Antibody Fv variants against trigger factor

The target is the FKBP-type PPIase domain of Mycobacterium marinum trigger factor.

Target sequence: GDFISIDLSAAVDGEDVPNAAAEGLSHEVGSGRLIAGLDDAVVGLSVDESRVFTAKLAAGDHAGRDAEVTVTVKSVKERELP

Starting Fv, numbered sequentially along each chain: VH: QVQLQESGAGLVKPSETLSLTCGVAGGSPSTHLWSWIRQPPGKGLEWIGEIFTTFYANYNPSLKSRVTISVDTSKSQFSLKLSSVTAADTAVYYCARFNFLFSDGEVRDYWGQGTLVTVSS VL: DIQMTQSPSILSASVGDRVTITCRASQSIGYHLAWYQQKPGKAPTLVIYDEIPDHSGVPSRFSGTESGTEFTLTISSLQPDDFATYYCQQVTRDMRTFGQGTKLEIK

This is the structural model for those sequences.
Amino acid sequence: GDFISIDLSAAVDGEDVPNAAAEGLSHEVGSGRLIAGLDDAVVGLSVDESRVFTAKLAAGDHAGRDAEVTVTVKSVKERELP
Amino acid sequence: QVQLQESGAGLVKPSETLSLTCGVAGGSPSTHLWSWIRQPPGKGLEWIGEIFTTFYANYNPSLKSRVTISVDTSKSQFSLKLSSVTAADTAVYYCARFNFLFSDGEVRDYWGQGTLVTVSS
Amino acid sequence: DIQMTQSPSILSASVGDRVTITCRASQSIGYHLAWYQQKPGKAPTLVIYDEIPDHSGVPSRFSGTESGTEFTLTISSLQPDDFATYYCQQVTRDMRTFGQGTKLEIK
């Protein structure tokens, strides 16, 4: 599907995980390319809207723990084919 | 602007662990998708694996049992460990940030210069 | 696993020629394919990503197209700087498999 630009942040037990924060990530909706649950979480979001979903962290100080991930849609770009 | 530089031992003995570090300037390894790729002399490119910092790591299935990629944000570095090496693991090793750049519609990758690691007695 | 098969393995051509390099995926990858150029002793550089030229520095003579599982890189008028090895890479979620490469060499 469509490409979106997103911001991500995460918290574990209410504490921010600064190293999980990312801004301006490009993501193709439906691709499964970044993290589990992201594609479902962005369904129906408009620009500047956010949603929280749960994802298990795979690395860093909180590896193996569930995190509350906030995704914010910053822009939407529909792929045009010739 | 992101710049990447591989470092580590250029010679590793068979059965030991190959260990490389990629220094990252101009960006944090915790915010992007970071990859290792290798190229045996005279041969093609082989993707080793990738890490999206705290969220996931994916590895080439043929190497999965021997590979670990990790991130050290305090040093702005990410690393590769490949255990139980043989002569078949001799290659130029590249670190890279693949194809996730984050201004609308702009796609970039950044690669290190590559470092040769030789596996030999 | 998705296999990427490039053809030809070696392509000889002259400056000014129109050349094509083909990459076939063993299963559908949509348009999720990248093309890289690599010169001896250098890291690969991205040329095409998802049928889109990577960055403002990529010459307009490079273009990518797809039909089903077959992907084509075209150089419309070959320049001296274009003699290099080219790799396709599928860029879907699970694995980023490279093709085996095409060496583009001077006649």

All structures and binding outcomes here are computed predictions, not laboratory measurements.

The first design, VH Phe55Thr/Phe100Lys/Phe102His, is a predicted loss against the start, with no reliable placement. VH Phe55 had nestled among target Ala20, Ile35, Leu57 and Val69, while the other two rings only grazed the surface, so losing that hydrophobic contact is the likeliest cause.

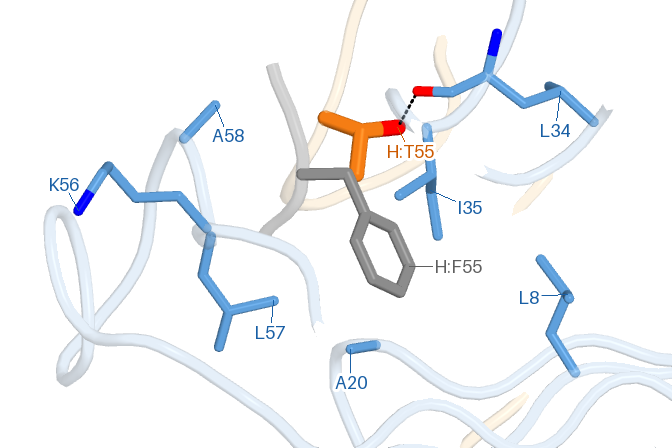
VH Phe55Thr near target Ala20, Ile35 and Leu57, with the old side chain gray, the new orange and the target blue. Here and below, any dashes link polar atoms that lie close in one sampled model; only those that persist from model to model count as bonds in the text.

VH Phe102Gly with VL Tyr31Gln gives a predicted gain and becomes the current lead. VL 31 gives up target Glu28 and Arg79, but VH Leu101 now meets target Lys77 and VL Ile52 reaches target Leu81. Shedding a ring may let neighboring residues settle closer.

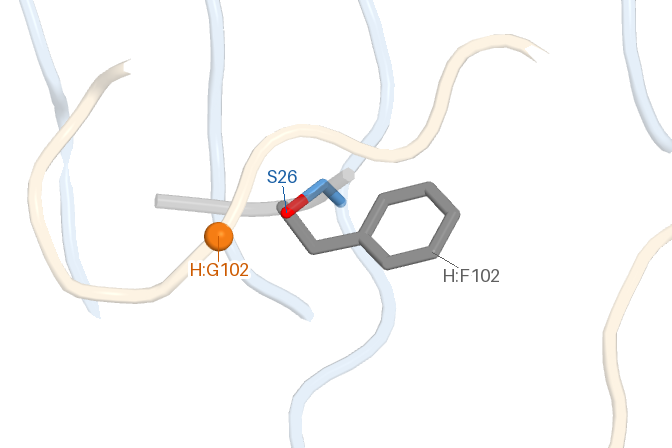
VH Phe102Gly beside target Ser26, with the old binder overlaid on the new pose.

VH Ser103Pro with VL Ile52Phe leaves the prediction level and is not kept. VL 52 trades target Arg79 and Leu81 for Phe3 and Lys77, apparently an even exchange, and the serine had little contact to lose.

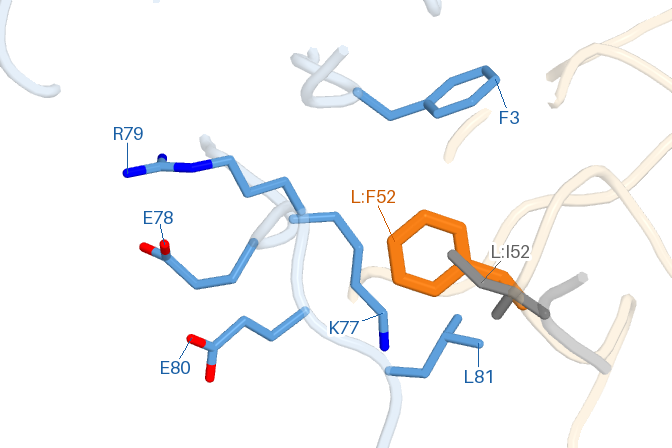
VL Ile52Phe among target Phe3, Lys77, Arg79 and Leu81, overlaid on the new pose.

VL Tyr49Phe/Asp50Glu/Ile52Thr is less likely to bind, by the model, and its pose is uncertain. In the current lead, VL Tyr49 hydrogen-bonds to target Arg33 and VL Asp50 forms a salt bridge with it. Removing the hydroxyl, lengthening the acid or shrinking the isoleucine could each contribute.

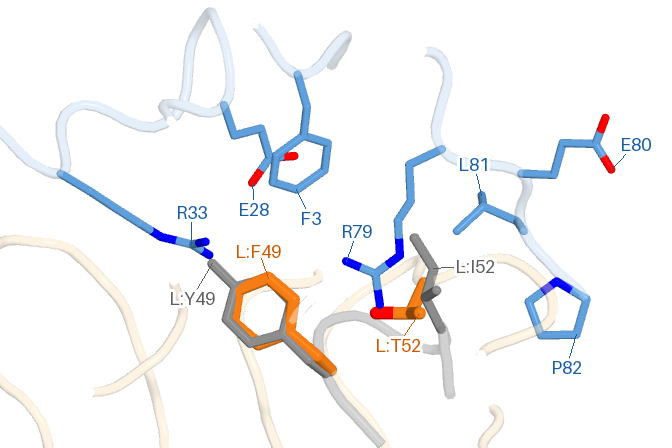
VL Tyr49Phe/Ile52Thr laid onto the earlier pose, near target Arg33, Arg79 and Leu81.

VH Thr53Asn with VL His32Gln/Val91Tyr makes no clear predicted difference, so the current lead stands. VH Asn53 rests against target Ala20, and VL 32 loses only glancing contacts. VL 91 still bonds to target Arg33 through its backbone, which may explain why a larger side chain is tolerated.

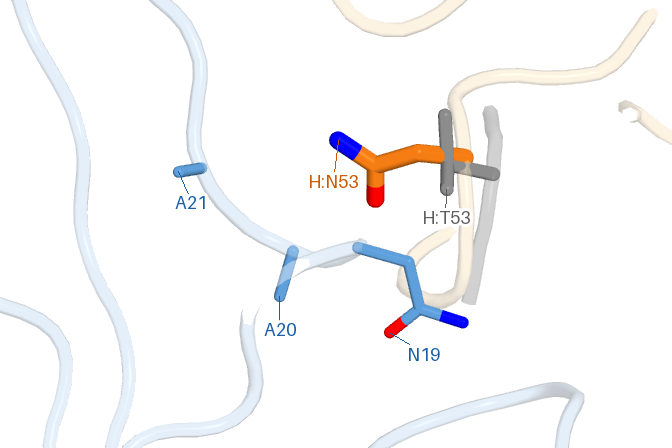
VH Thr53Asn beside target Asn19, Ala20 and Ala21.

VH Ser103Glu/Gly105Pro is neutral in the model and is set aside. Neither position holds the target firmly, before or after. Changes elsewhere seem to cancel: VL Asp50 gains a salt bridge to target Arg79, for instance, while VH Leu101 leaves target Lys77.

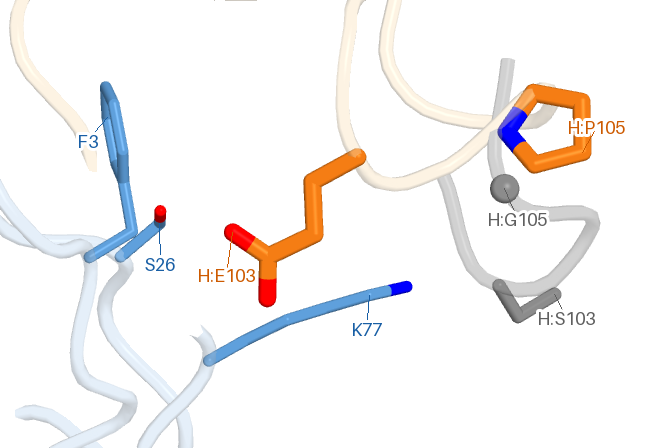
VH Ser103Glu/Gly105Pro near target Phe3, Ser26 and Lys77, overlaid on the new pose.

With VL Tyr49Ile/Ile52Pro/Val91Ile comes a predicted loss, and no dependable pose. Isoleucine cannot reproduce the tyrosine's hydrogen bond to target Arg33, and proline may distort the loop that lay against target Arg79 and Leu81.

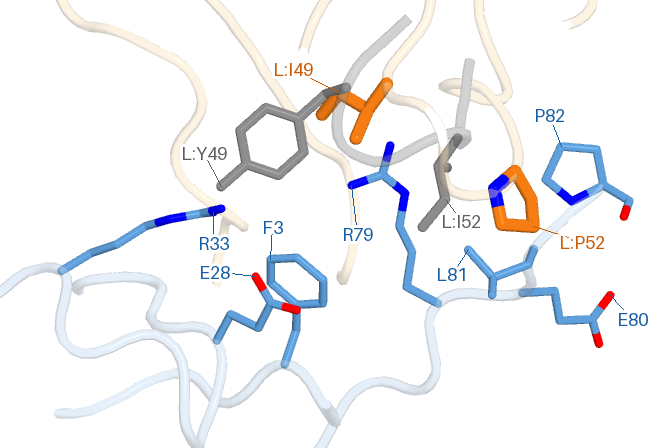
VL Tyr49Ile/Ile52Pro laid onto the earlier pose, near target Arg33, Arg79 and Leu81.

VH Phe52Trp with VL Tyr49Arg/Arg93Lys is less likely to bind, by the model, which cannot place it securely. Tryptophan may be too large for the space VH Phe52 filled among target Leu8, Leu25, Leu34 and Ile35. VL Arg49 would also bring a like charge toward target Arg33.

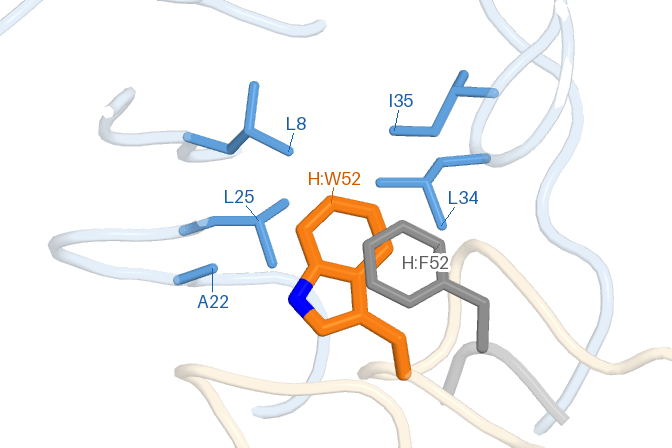
VH Phe52Trp among target Leu8, Leu25, Leu34 and Ile35.

VH Thr54Ser/Leu101Lys brings a predicted loss and leaves the pose unresolved. VH Thr54 had leaned on target Ala59, and VH Leu101 on target Phe3 and Lys77. The missing methyl group could matter, as could a new positive charge beside that lysine.

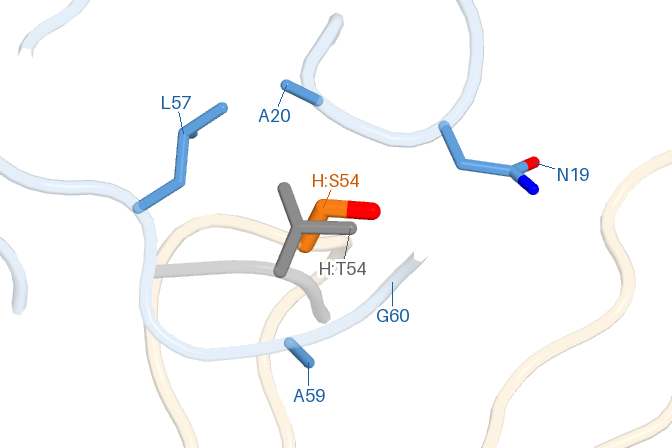
VH Thr54Ser near target Asn19, Ala20 and Ala59.

For VH Phe52Leu/Phe55Gly the predicted loss is large, and no convincing complex forms. The two rings covered the target's hydrophobic patch, including Leu8, Leu25, Ile35, Leu57 and Val69. Shrinking one and deleting the other probably hollows out the core of the interface.

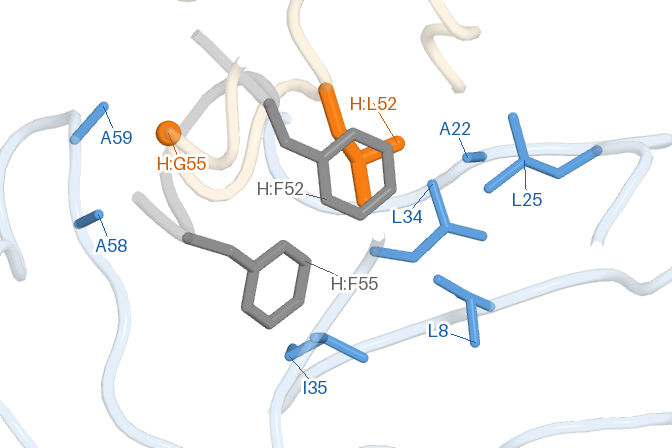
VH Phe52Leu/Phe55Gly with target Leu8, Leu25, Leu34 and Ile35.

VH Thr53Asn/Thr54Asp with VL His55Leu produces a large predicted gain and takes over as the current lead. VH Asp54 keeps the main-chain hydrogen bonds to target Ala58 and Ala59, adds one to Asn19, and fits against Asn19 and Ala20. The backbones of framework VH Val71 and Thr73 also bond to target Asn19. Since VH Asn53 only brushes the target and VL Leu55 makes no lasting contact, the aspartate is a plausible contributor, though it is not tested alone.

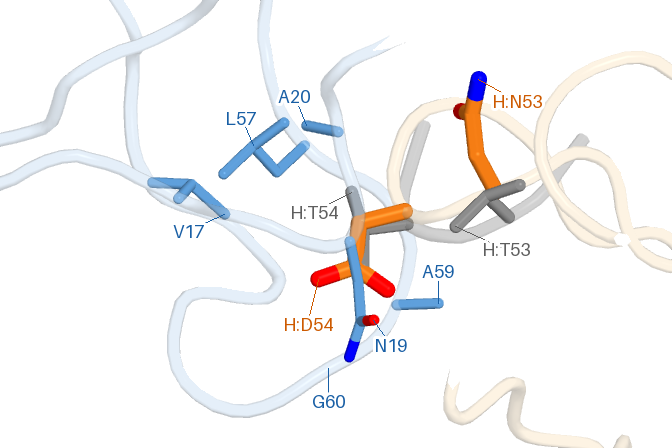
VH Thr53Asn/Thr54Asp near target Asn19, Ala20 and Ala59.

VH Asn53Thr/Val107Asp is more likely to bind, by the model, and is carried forward as the current lead. The restored threonine lightly touches target Ala20 and Ala21, and VH Phe52 regains target Leu8. VH 107 has no steady contact in either form, so the contacts say nothing about its share.

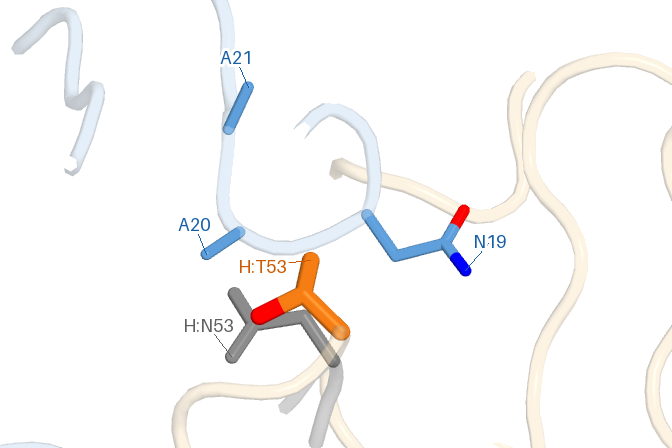
VH Asn53Thr beside target Asn19, Ala20 and Ala21.

VH Ile51Tyr/Asp54Gly is a large predicted loss. The tyrosine adds a bond to the backbone of target Gly60, but glycine retains only the main-chain bond to target Asn19, and the framework backbone bonds to that residue vanish. The new contacts apparently cannot replace this network.

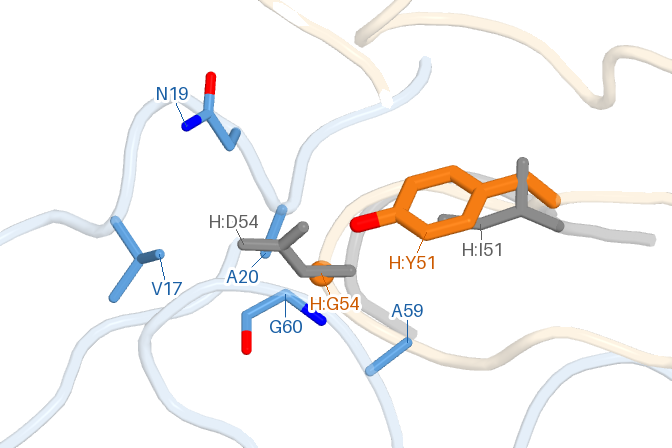
VH Ile51Tyr/Asp54Gly near target Asn19, Ala59 and Gly60.

The model finds VH Asp54Tyr/Tyr56Val/Phe100Trp much less likely to bind. VH Val56 still touches target Leu34, and VH Trp100 gains contacts with target Ser26 and Arg33. However, VH 54, 71 and 73 all lose their backbone bonds to target Asn19, suggesting that the bulky tyrosine disturbs the fit there.

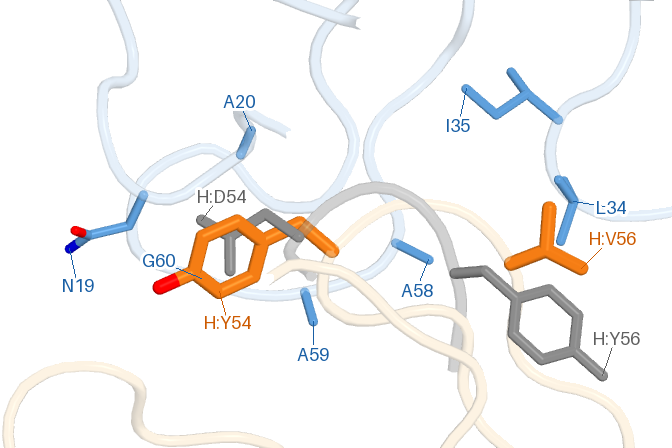
VH Asp54Tyr/Tyr56Val with target Asn19, Leu34, Ala58 and Ala59.

VH Phe52Tyr/Tyr56Ile/Gly102Phe gives a steep predicted loss. VH Ile56 keeps target Leu34 and VH Phe102 reaches target Arg79, but VH Tyr52 lets go of target Leu8 and Leu34. Its hydroxyl may sit poorly among those leucines.

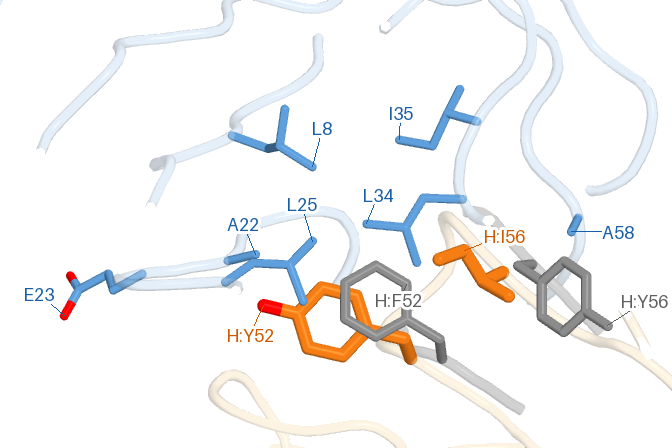
VH Phe52Tyr/Tyr56Ile among target Leu8, Ala22, Leu25 and Leu34.

VH Asp54Ser/Gly102Leu is far less likely to bind, by the model. Serine preserves the main-chain bonds and adds a side-chain bond to target Asn19, but loses close packing with Asn19 and Ala59. The leucine finds no stable partner. These modest changes do not explain so large a drop.

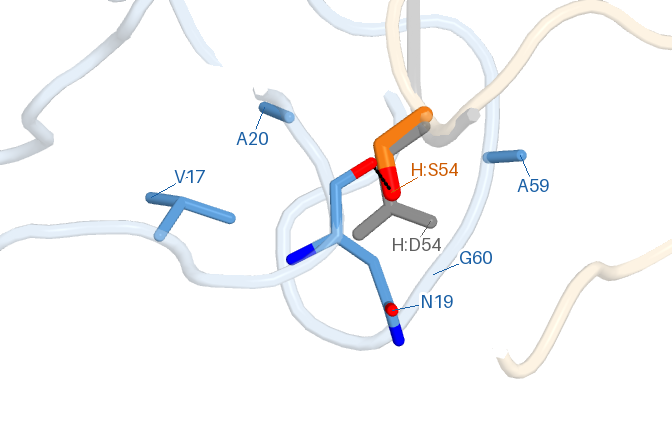
VH Asp54Ser near target Asn19, Ala20 and Ala59.

VH Phe55His/Tyr56Phe/Leu101Asn results in a large predicted loss, without a trustworthy pose. VH Phe55 had been surrounded by target Leu8, Ala10, Ala20, Ile35, Leu57 and Val69. The more polar histidine probably suits that pocket badly, although the other edits may contribute.

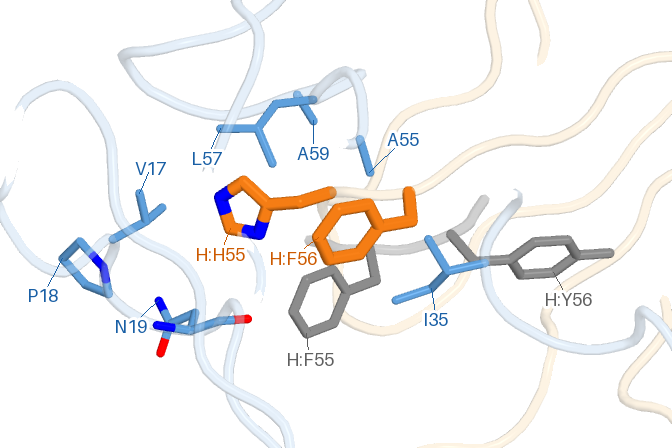
VH Phe55His/Tyr56Phe near target Asn19, Ile35 and Leu57.

The best design overall carries VH Thr54Asp/Phe102Gly/Val107Asp and VL Tyr31Gln/His55Leu. It is a large predicted gain over the start, with a confidently modelled interface.

Its sequence: VH: QVQLQESGAGLVKPSETLSLTCGVAGGSPSTHLWSWIRQPPGKGLEWIGEIFTDFYANYNPSLKSRVTISVDTSKSQFSLKLSSVTAADTAVYYCARFNFLGSDGEDRDYWGQGTLVTVSS VL: DIQMTQSPSILSASVGDRVTITCRASQSIGQHLAWYQQKPGKAPTLVIYDEIPDLSGVPSRFSGTESGTEFTLTISSLQPDDFATYYCQQVTRDMRTFGQGTKLEIK

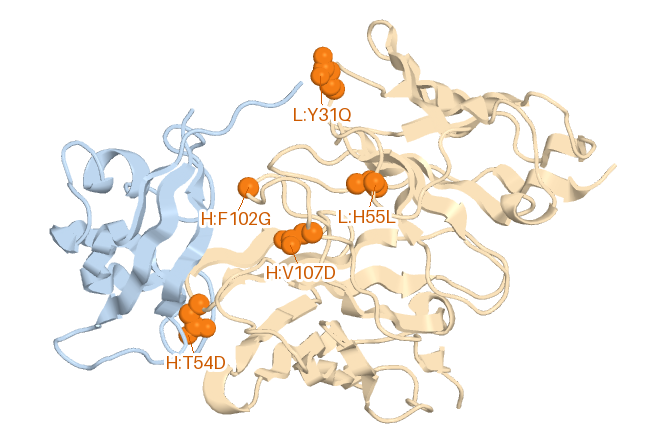
The whole final complex, with the target pale blue, the binder pale orange and side chains that differ from the start as orange spheres.

The predictions favor an interface carried by the second VH hypervariable loop. They prefer phenylalanine at VH 52, against target Leu8, Leu25 and Leu34, and at VH 55, in the pocket lined by target Ile35, Leu57 and Val69. VH Leu33 and Tyr56 add hydrophobic cover over target Leu34. At VH 54 they favor aspartate, whose backbone links target Asn19, Ala58 and Ala59, while VH Val71 and Thr73 also hold that asparagine. Glycine appears preferable to a bulky residue at VH 102.

Because edits came in groups, the cautions are inferences. The predictions disfavor smaller, larger or more polar replacements for VH Phe52, small or polar ones for VH Phe55, and glycine, serine or tyrosine at VH 54. Every design replacing VL Tyr49 also fared worse, although that residue is not among the final design's main contacts. Extra contacts from the third VH loop did not rescue predicted binding when the central hydrophobic packing or the bonds to target Asn19 were disturbed.